Designing a minibinder for a ricin B lectin domain-containing protein

Target sequence: MLKKIAAMGAAGVLCWGLNTAPASAAATMEYVHIESVADVGECLDYRSDWGPYTTTCNEGAYQTWLMSPYAETETELRQNAGARLCLVARNGVPVMRDCIAGDQAALWTLHDGGGAGWQLVNKATKTCLVAGSDDHHRVGMNTCSTGGSRSWILYT

Starting binder sequence: MSDPNSYEFDKADSLEEQAAKVREAMKSMNPEEREKLKALFRRFLELVADGSPPYGPDGKLRITL

All structures and binding outcomes here are computed, with a model scoring each interface, and none is measured.

1. Problem: How do the binder replacements F41K, R42K and L45F affect the starting design? Solution: The candidate is expected to be a much weaker binder, with no reliable pose. In the parent sequence, these second-helix residues meet a target loop: Phe41 rests against its Val40, Leu45 against its Val37, and Arg42 hydrogen-bonds to its Ala38 backbone. Putting a charged lysine against valine may be costly, although the three effects cannot be separated.

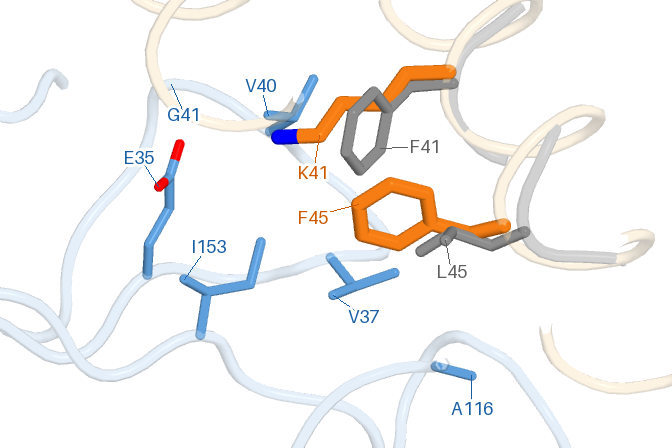
F41K and L45F overlaid on the parent's pose near target Val37, Val40 and Ile153, with old side chains gray, new ones orange and target residues blue. The close-ups each come from a single predicted structure, whose polar contacts are dashed; only those that persist from model to model count as bonds in the text.

2. Problem: What follows from E16K, R23M and K38Y? Solution: This candidate is far inferior by the score and cannot be placed with confidence. Binder Glu16, in the first helix, originally lies against target Ile153 and Tyr155. Binder Arg23 forms a salt bridge with target Glu35, and binder Lys38 does so with target Asp39 and Glu42. Neutral methionine and tyrosine cannot pair with these acids, which plausibly explains the loss.

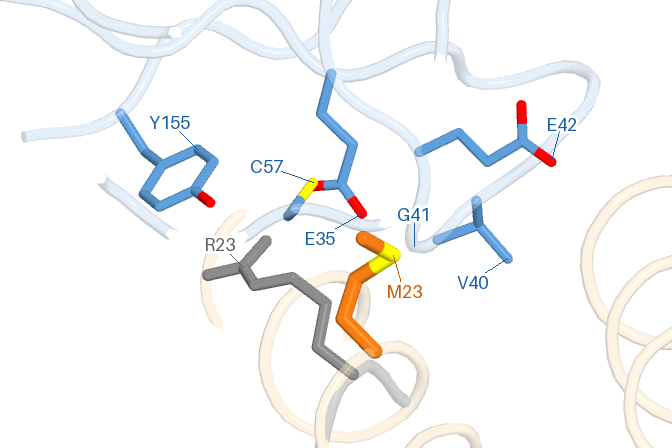
R23M overlaid on the parent's pose near target Glu35, Cys57 and Tyr155.

3. Problem: How does a candidate with E16R, K38R and V48A compare? Solution: A much weaker binder is expected, and no dependable pose emerges. Arginine preserves the charge at binder position 38, though its broad tip may fit the target's acids differently. The other replacements reverse the charge beside target Ile153 and shorten a side chain that grazes target Gly115 and Ala116. Any of these could matter.

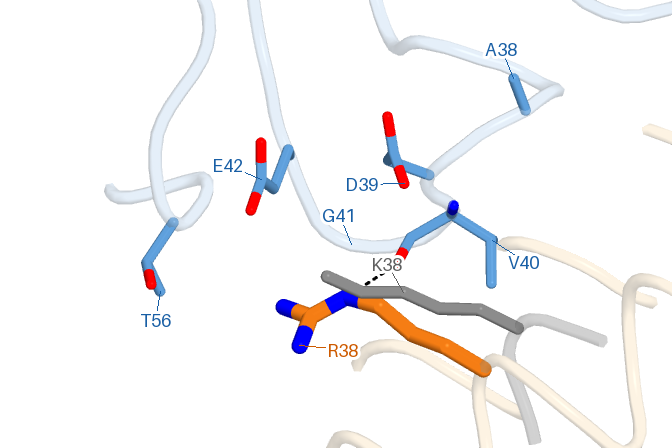
K38R with target Asp39, Val40 and Glu42.

4. Problem: What is the effect of L15M with K38L? Solution: By the score, the pair is far inferior, and its placement is uncertain. Binder Leu15 originally nestles against Ala116 and Ile153 on the target's strands. Methionine keeps that position nonpolar, whereas leucine at 38 removes the charge facing target Asp39 and Glu42, making K38L the likelier cause.

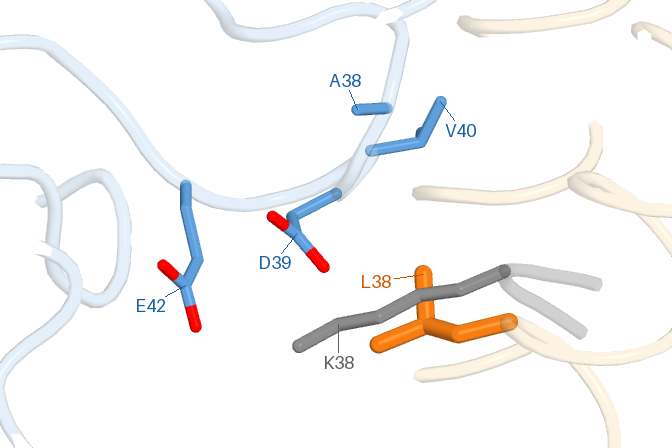
K38L with target Asp39, Val40 and Glu42.

5. Problem: How do A19I and R23I fare together? Solution: The candidate is expected to bind far more weakly and has no trustworthy pose. Binder Ala19 only brushes target Glu35, Val40 and Ile153, but a branched isoleucine may need more room than is available. At binder position 23, isoleucine lacks both the charge that pairs with target Glu35 and arginine's long reach toward target Cys57 and Tyr155.

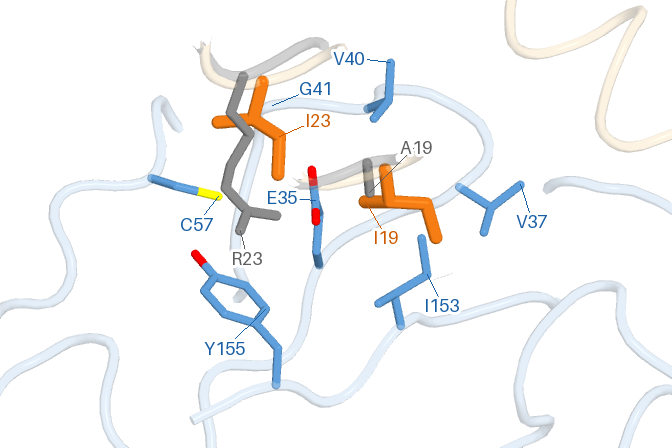
R23I and A19I overlaid on the parent's pose near target Glu35, Val40, Ile153 and Tyr155.

6. Problem: What happens with L15V and E16M? Solution: The result is far inferior by the score, with no settled pose. Both binder positions contact target Ile153 in the parent sequence. Valine may be too short to cover it and target Ala116, while methionine removes a negative charge next to target Tyr155. Keeping the salt-bridging residues is evidently not enough.

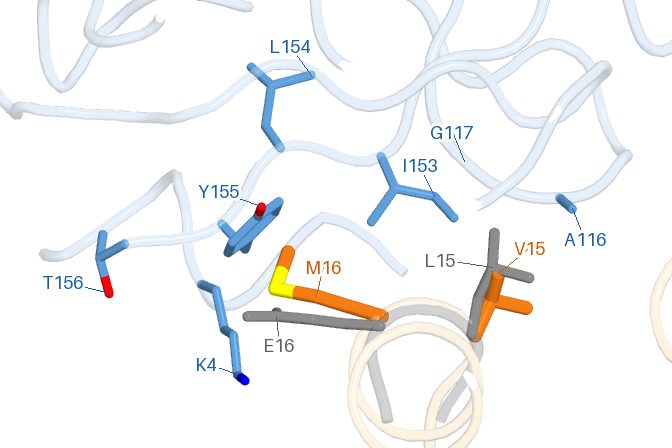
E16M and L15V with target Ala116, Ile153 and Tyr155.

7. Problem: How does the combination L15F, A19N and V48L perform? Solution: Expected binding is much weaker, and the model finds no convincing arrangement. All three side chains grow: phenylalanine beside target Ala116 and Ile153, polar asparagine near target Val40 and Ile153, and leucine by target Gly115. Crowding or an unpartnered polar group could be responsible, but no single replacement can be blamed.

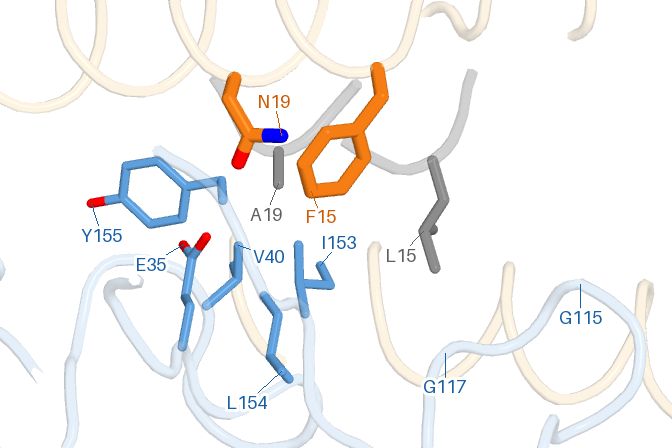
L15F and A19N overlaid on the parent's pose near target Val40, Gly117 and Ile153.

8. Problem: What do L15R, R23K and L45I do to the design? Solution: They make it far inferior by the score and leave its pose unresolved. Arginine at binder position 15 brings charge to the nonpolar patch at target Ala116 and Ile153, a probable mismatch. That confounds the milder replacements, a shorter positive side chain facing target Glu35 and a leucine isomer facing target Val37.

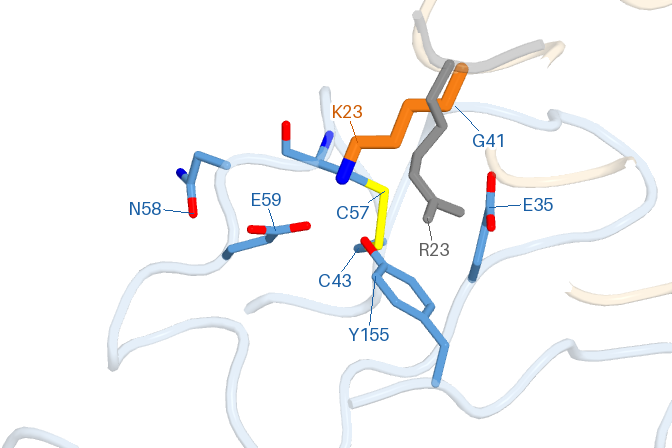
R23K overlaid on the parent's pose near target Glu35, Cys57 and Tyr155.

9. Problem: What is the outcome of R23M with L45F? Solution: This pair is expected to give a much weaker binder, without a credible pose. Methionine resembles the nonpolar stem of binder Arg23 but cannot form its salt bridge with target Glu35. Phenylalanine may also be too bulky where binder Leu45 meets target Val37.

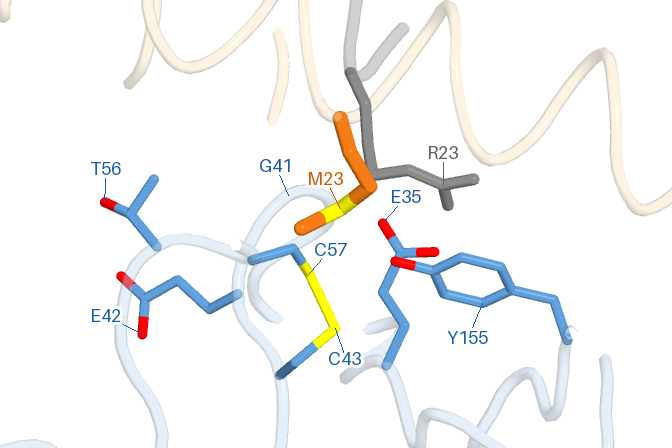
R23M overlaid on the parent's pose near target Glu35, Gly41, Cys57 and Tyr155.

10. Problem: How do L15A and R23N compare with the parent sequence? Solution: The score marks them as far inferior, and no pose is secure. Alanine offers little surface to target Ala116 and Ile153, and asparagine is short and uncharged where binder Arg23 reached target Glu35. The first helix probably loses its hold at both places.

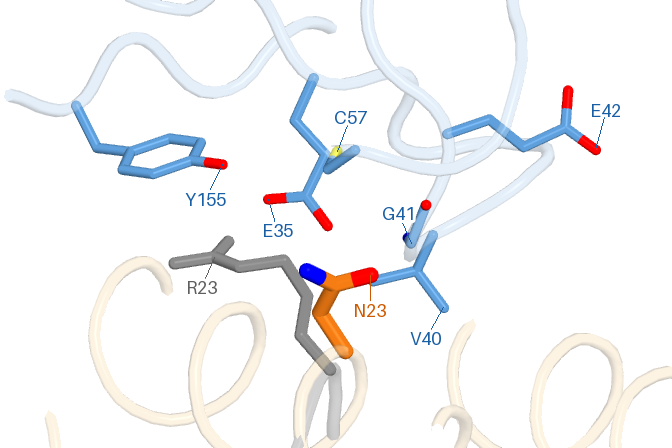
R23N overlaid on the parent's pose near target Glu35, Cys57 and Tyr155.

11. Problem: What results from L15T, M26R and L45A? Solution: The candidate is expected to be a far weaker binder and cannot be positioned reliably. Each replacement alters a hydrophobic contact. Threonine is smaller and more polar against target Ala116 and Ile153, arginine brings charge to target Val40, and alanine draws back from target Val37. Their individual costs are unknown, and the starting design remains the parent sequence.

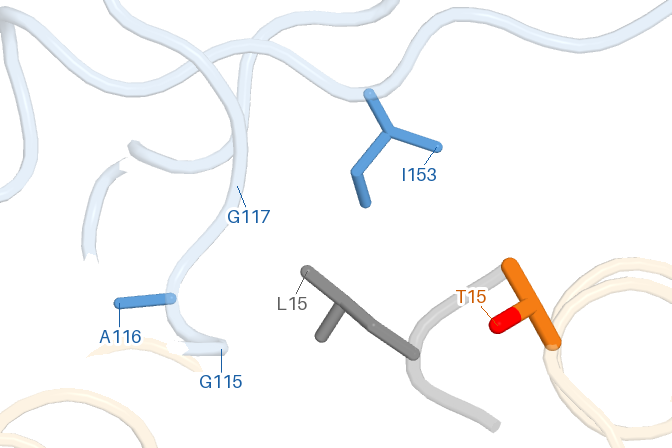
L15T overlaid on the parent's pose near target Ala116, Gly117 and Ile153.

12. Problem: How does a candidate carrying P4V and L15F fare? Solution: It is expected to be a stronger binder and becomes the parent sequence. Binder Phe15 keeps leucine's contacts with target Ala116 and Ile153 and also reaches target Val37, suggesting that the ring covers this nonpolar patch more fully. Binder position 4, in a loop, has no lasting target contact as either residue, though its contribution cannot be excluded. Elsewhere, binder Glu16 leaves target Tyr155, and target Asp39 loses both its salt bridge to binder Lys38 and an unfavorable closeness to binder Glu35. The setback in candidate 7 therefore probably involved A19N or V48L.

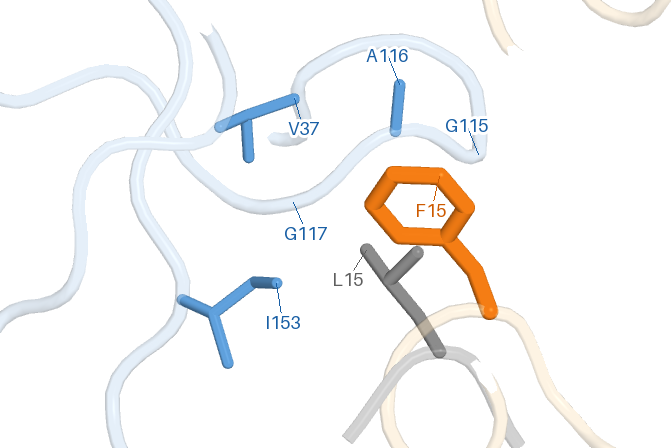
L15F with target Val37, Ala116 and Ile153.

13. Problem: What do A39E and L45A do to this parent sequence? Solution: The candidate is superior by the score, so both replacements carry forward. Binder position 39 makes no persistent target contact before or after. Binder Ala45 only skims target Val37 and Ala116, where leucine pressed against Val37. Meanwhile, binder Phe15 gains target Gly117, Glu16 regains target Tyr155, and Lys38 recovers its salt bridge with target Asp39, although Arg23 loses a hydrogen bond to target Tyr155. Less bulk at 45 may let the helices settle differently, but L45A is not tested alone and also appears in candidate 11.

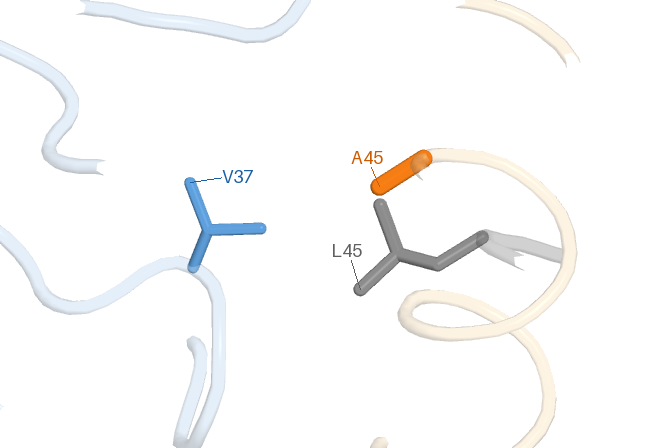
L45A with target Val37.

14. Problem: What is the effect of A19L and V48I? Solution: A weaker binder is expected, and the parent sequence stays. Binder Ala19 sits against target Ile153, whereas Leu19 meets target Val40 instead. Ile48 keeps valine's contacts with target Gly115 and Ala116. Binder Arg23 gains target Val40 and Ala49 gains target Thr146, but Phe15 loses target Gly117, Glu16 loses target Tyr155, and Arg23 packs less closely against target Glu35. The added bulk may nudge the first helix out of place.

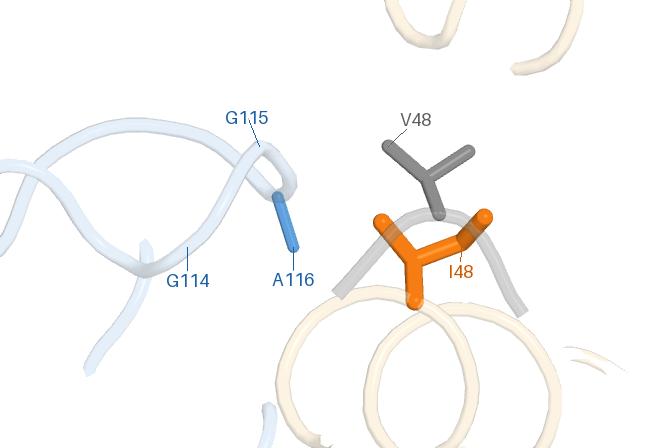
V48I with target Gly114, Gly115 and Ala116.

15. Problem: How do F15V, K38V and R42Y compare? Solution: By the score they are far inferior, and the pose becomes indeterminate. Valine at binder position 15 is unlikely to span target Val37, Ala116, Gly117 and Ile153 as the ring does. The other replacements remove the positive charges of binder Lys38, paired with target Asp39 and Glu42, and binder Arg42, which here also pairs with target Asp39. Nonpolar and electrostatic contacts probably suffer together.

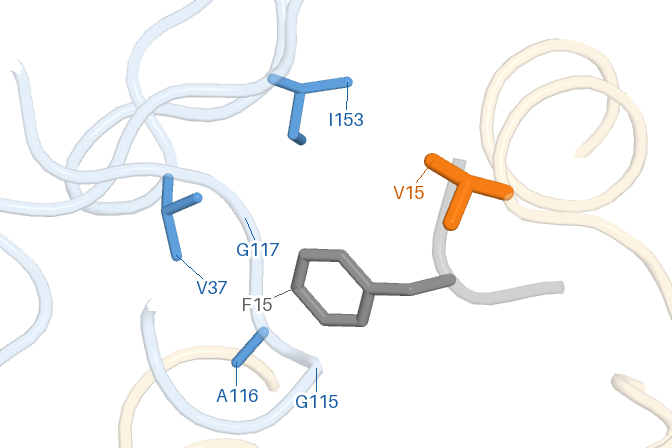
F15V overlaid on the parent's pose near target Val37, Ala116, Gly117 and Ile153.

16. Problem: What follows from Q18N, M26L and D50S? Solution: This candidate is expected to be a stronger binder and takes over as the parent sequence. Binder Leu26 lies against target Val40 just as methionine did, while positions 18 and 50 make no sustained target contact in either form. Binder Glu16 loses target Tyr155, Arg23 loses target Gly41, and Arg42 loses its salt bridge to target Asp39. The contacts do not explain the gain, which cannot be assigned to one replacement.

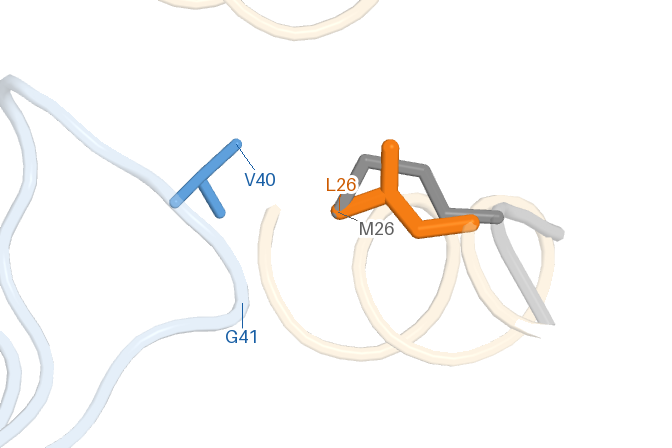
M26L with target Val40 and Gly41.

17. Problem: What happens with E16L and A49E? Solution: The candidate is far inferior by the score and adopts a different pose. In the parent sequence, binder Glu16 grazes target Ile153, and binder Ala49 lightly meets target Gly113, Gly114 and Ala116. Now Leu16 lies against target Glu30, and Glu49 brushes target Thr146, Gly147 and Gly148. A larger, charged side chain may fit poorly by the glycine-rich stretch, though E16L could also drive the shift.

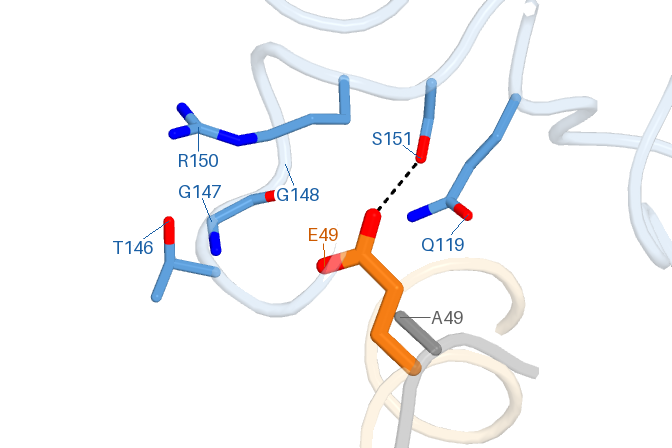
A49E with target Thr146, Gly147 and Gly148, with the parent binder overlaid on the candidate's pose.

18. Problem: How does the combination E16R, R23F and R42K perform? Solution: Much weaker binding is expected, with no well-defined pose. Phenylalanine at binder position 23 cannot form the salt bridge with target Glu35. Lysine at 42 may not reproduce arginine's hydrogen bond to the target Ala38 backbone, and position 16 reverses its charge. The result fits a need for Arg23 without isolating it.

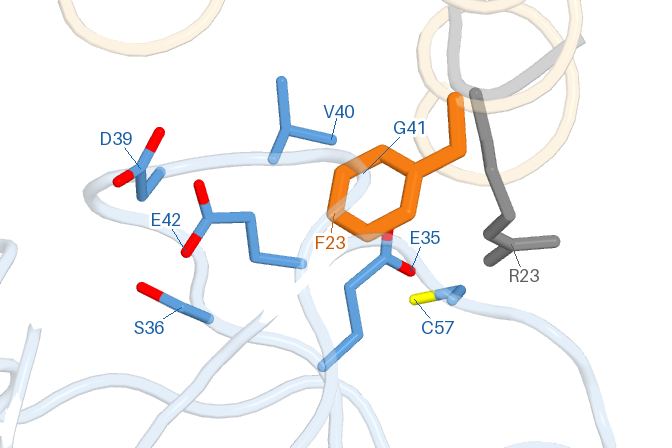
R23F overlaid on the parent's pose near target Glu35, Val40 and Cys57.

19. Problem: What do K38V and V48N do? Solution: They leave the candidate far inferior by the score, with no reliable placement. Valine at binder position 38 cannot pair with target Asp39 and Glu42, and asparagine puts a polar group where binder Val48 rests against target Gly115 and Ala116. The second helix likely loses support at both sites, and neither replacement is kept.

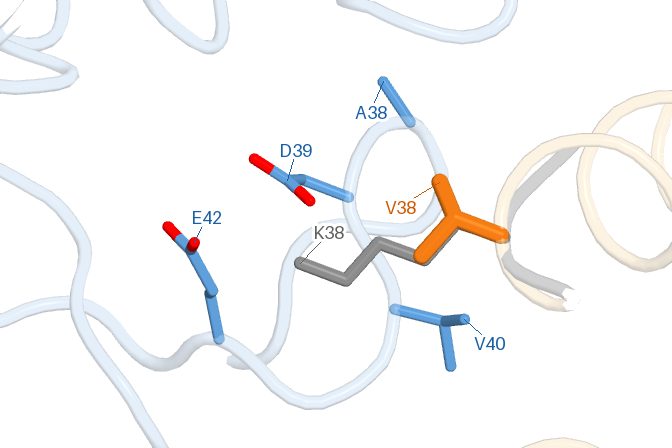
K38V overlaid on the parent's pose near target Asp39, Val40 and Glu42.

The best design overall is candidate 16, which carries P4V, L15F, Q18N, M26L, A39E, L45A and D50S. It is far superior to the starting design by the score, and its interface is predicted with confidence.

Final binder sequence: MSDVNSYEFDKADSFEENAAKVREALKSMNPEEREKLKELFRRFAELVASGSPPYGPDGKLRITL

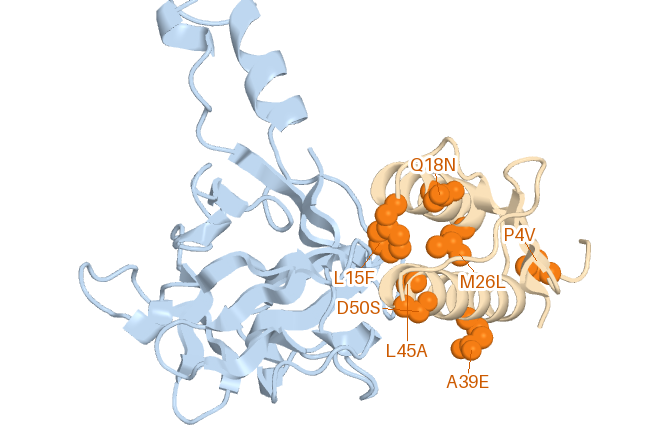
The whole final complex, with the target pale blue, the binder pale orange and side chains that differ from the start as orange spheres.

The predictions favor a binder that combines hydrophobic cover with well-placed positive charges. A large nonpolar side chain, Phe15, spans target Val37, Ala116, Gly117 and Ile153. Binder Val22, Leu26 and Phe41 surround target Val40, with Phe41 also reaching target Val37 and Ile153. Compact side chains are favored nearby: binder Ala19 against target Ile153, Val48 against target Gly115 and Ala116, and alanine at 45 and 49. For the polar contacts, the predictions favor binder Arg23 paired with target Glu35, Lys38 paired with target Asp39 and Glu42, and Arg42 hydrogen-bonded to the target Ala38 backbone.

The predictions disfavor replacing those three basic residues, even with another positive side chain, as well as small or polar residues at binder position 15 and added bulk at 19. They also favor keeping binder Glu16, although its light final contact does not explain why. Because every candidate combines replacements, these preferences are inferences from recurring patterns.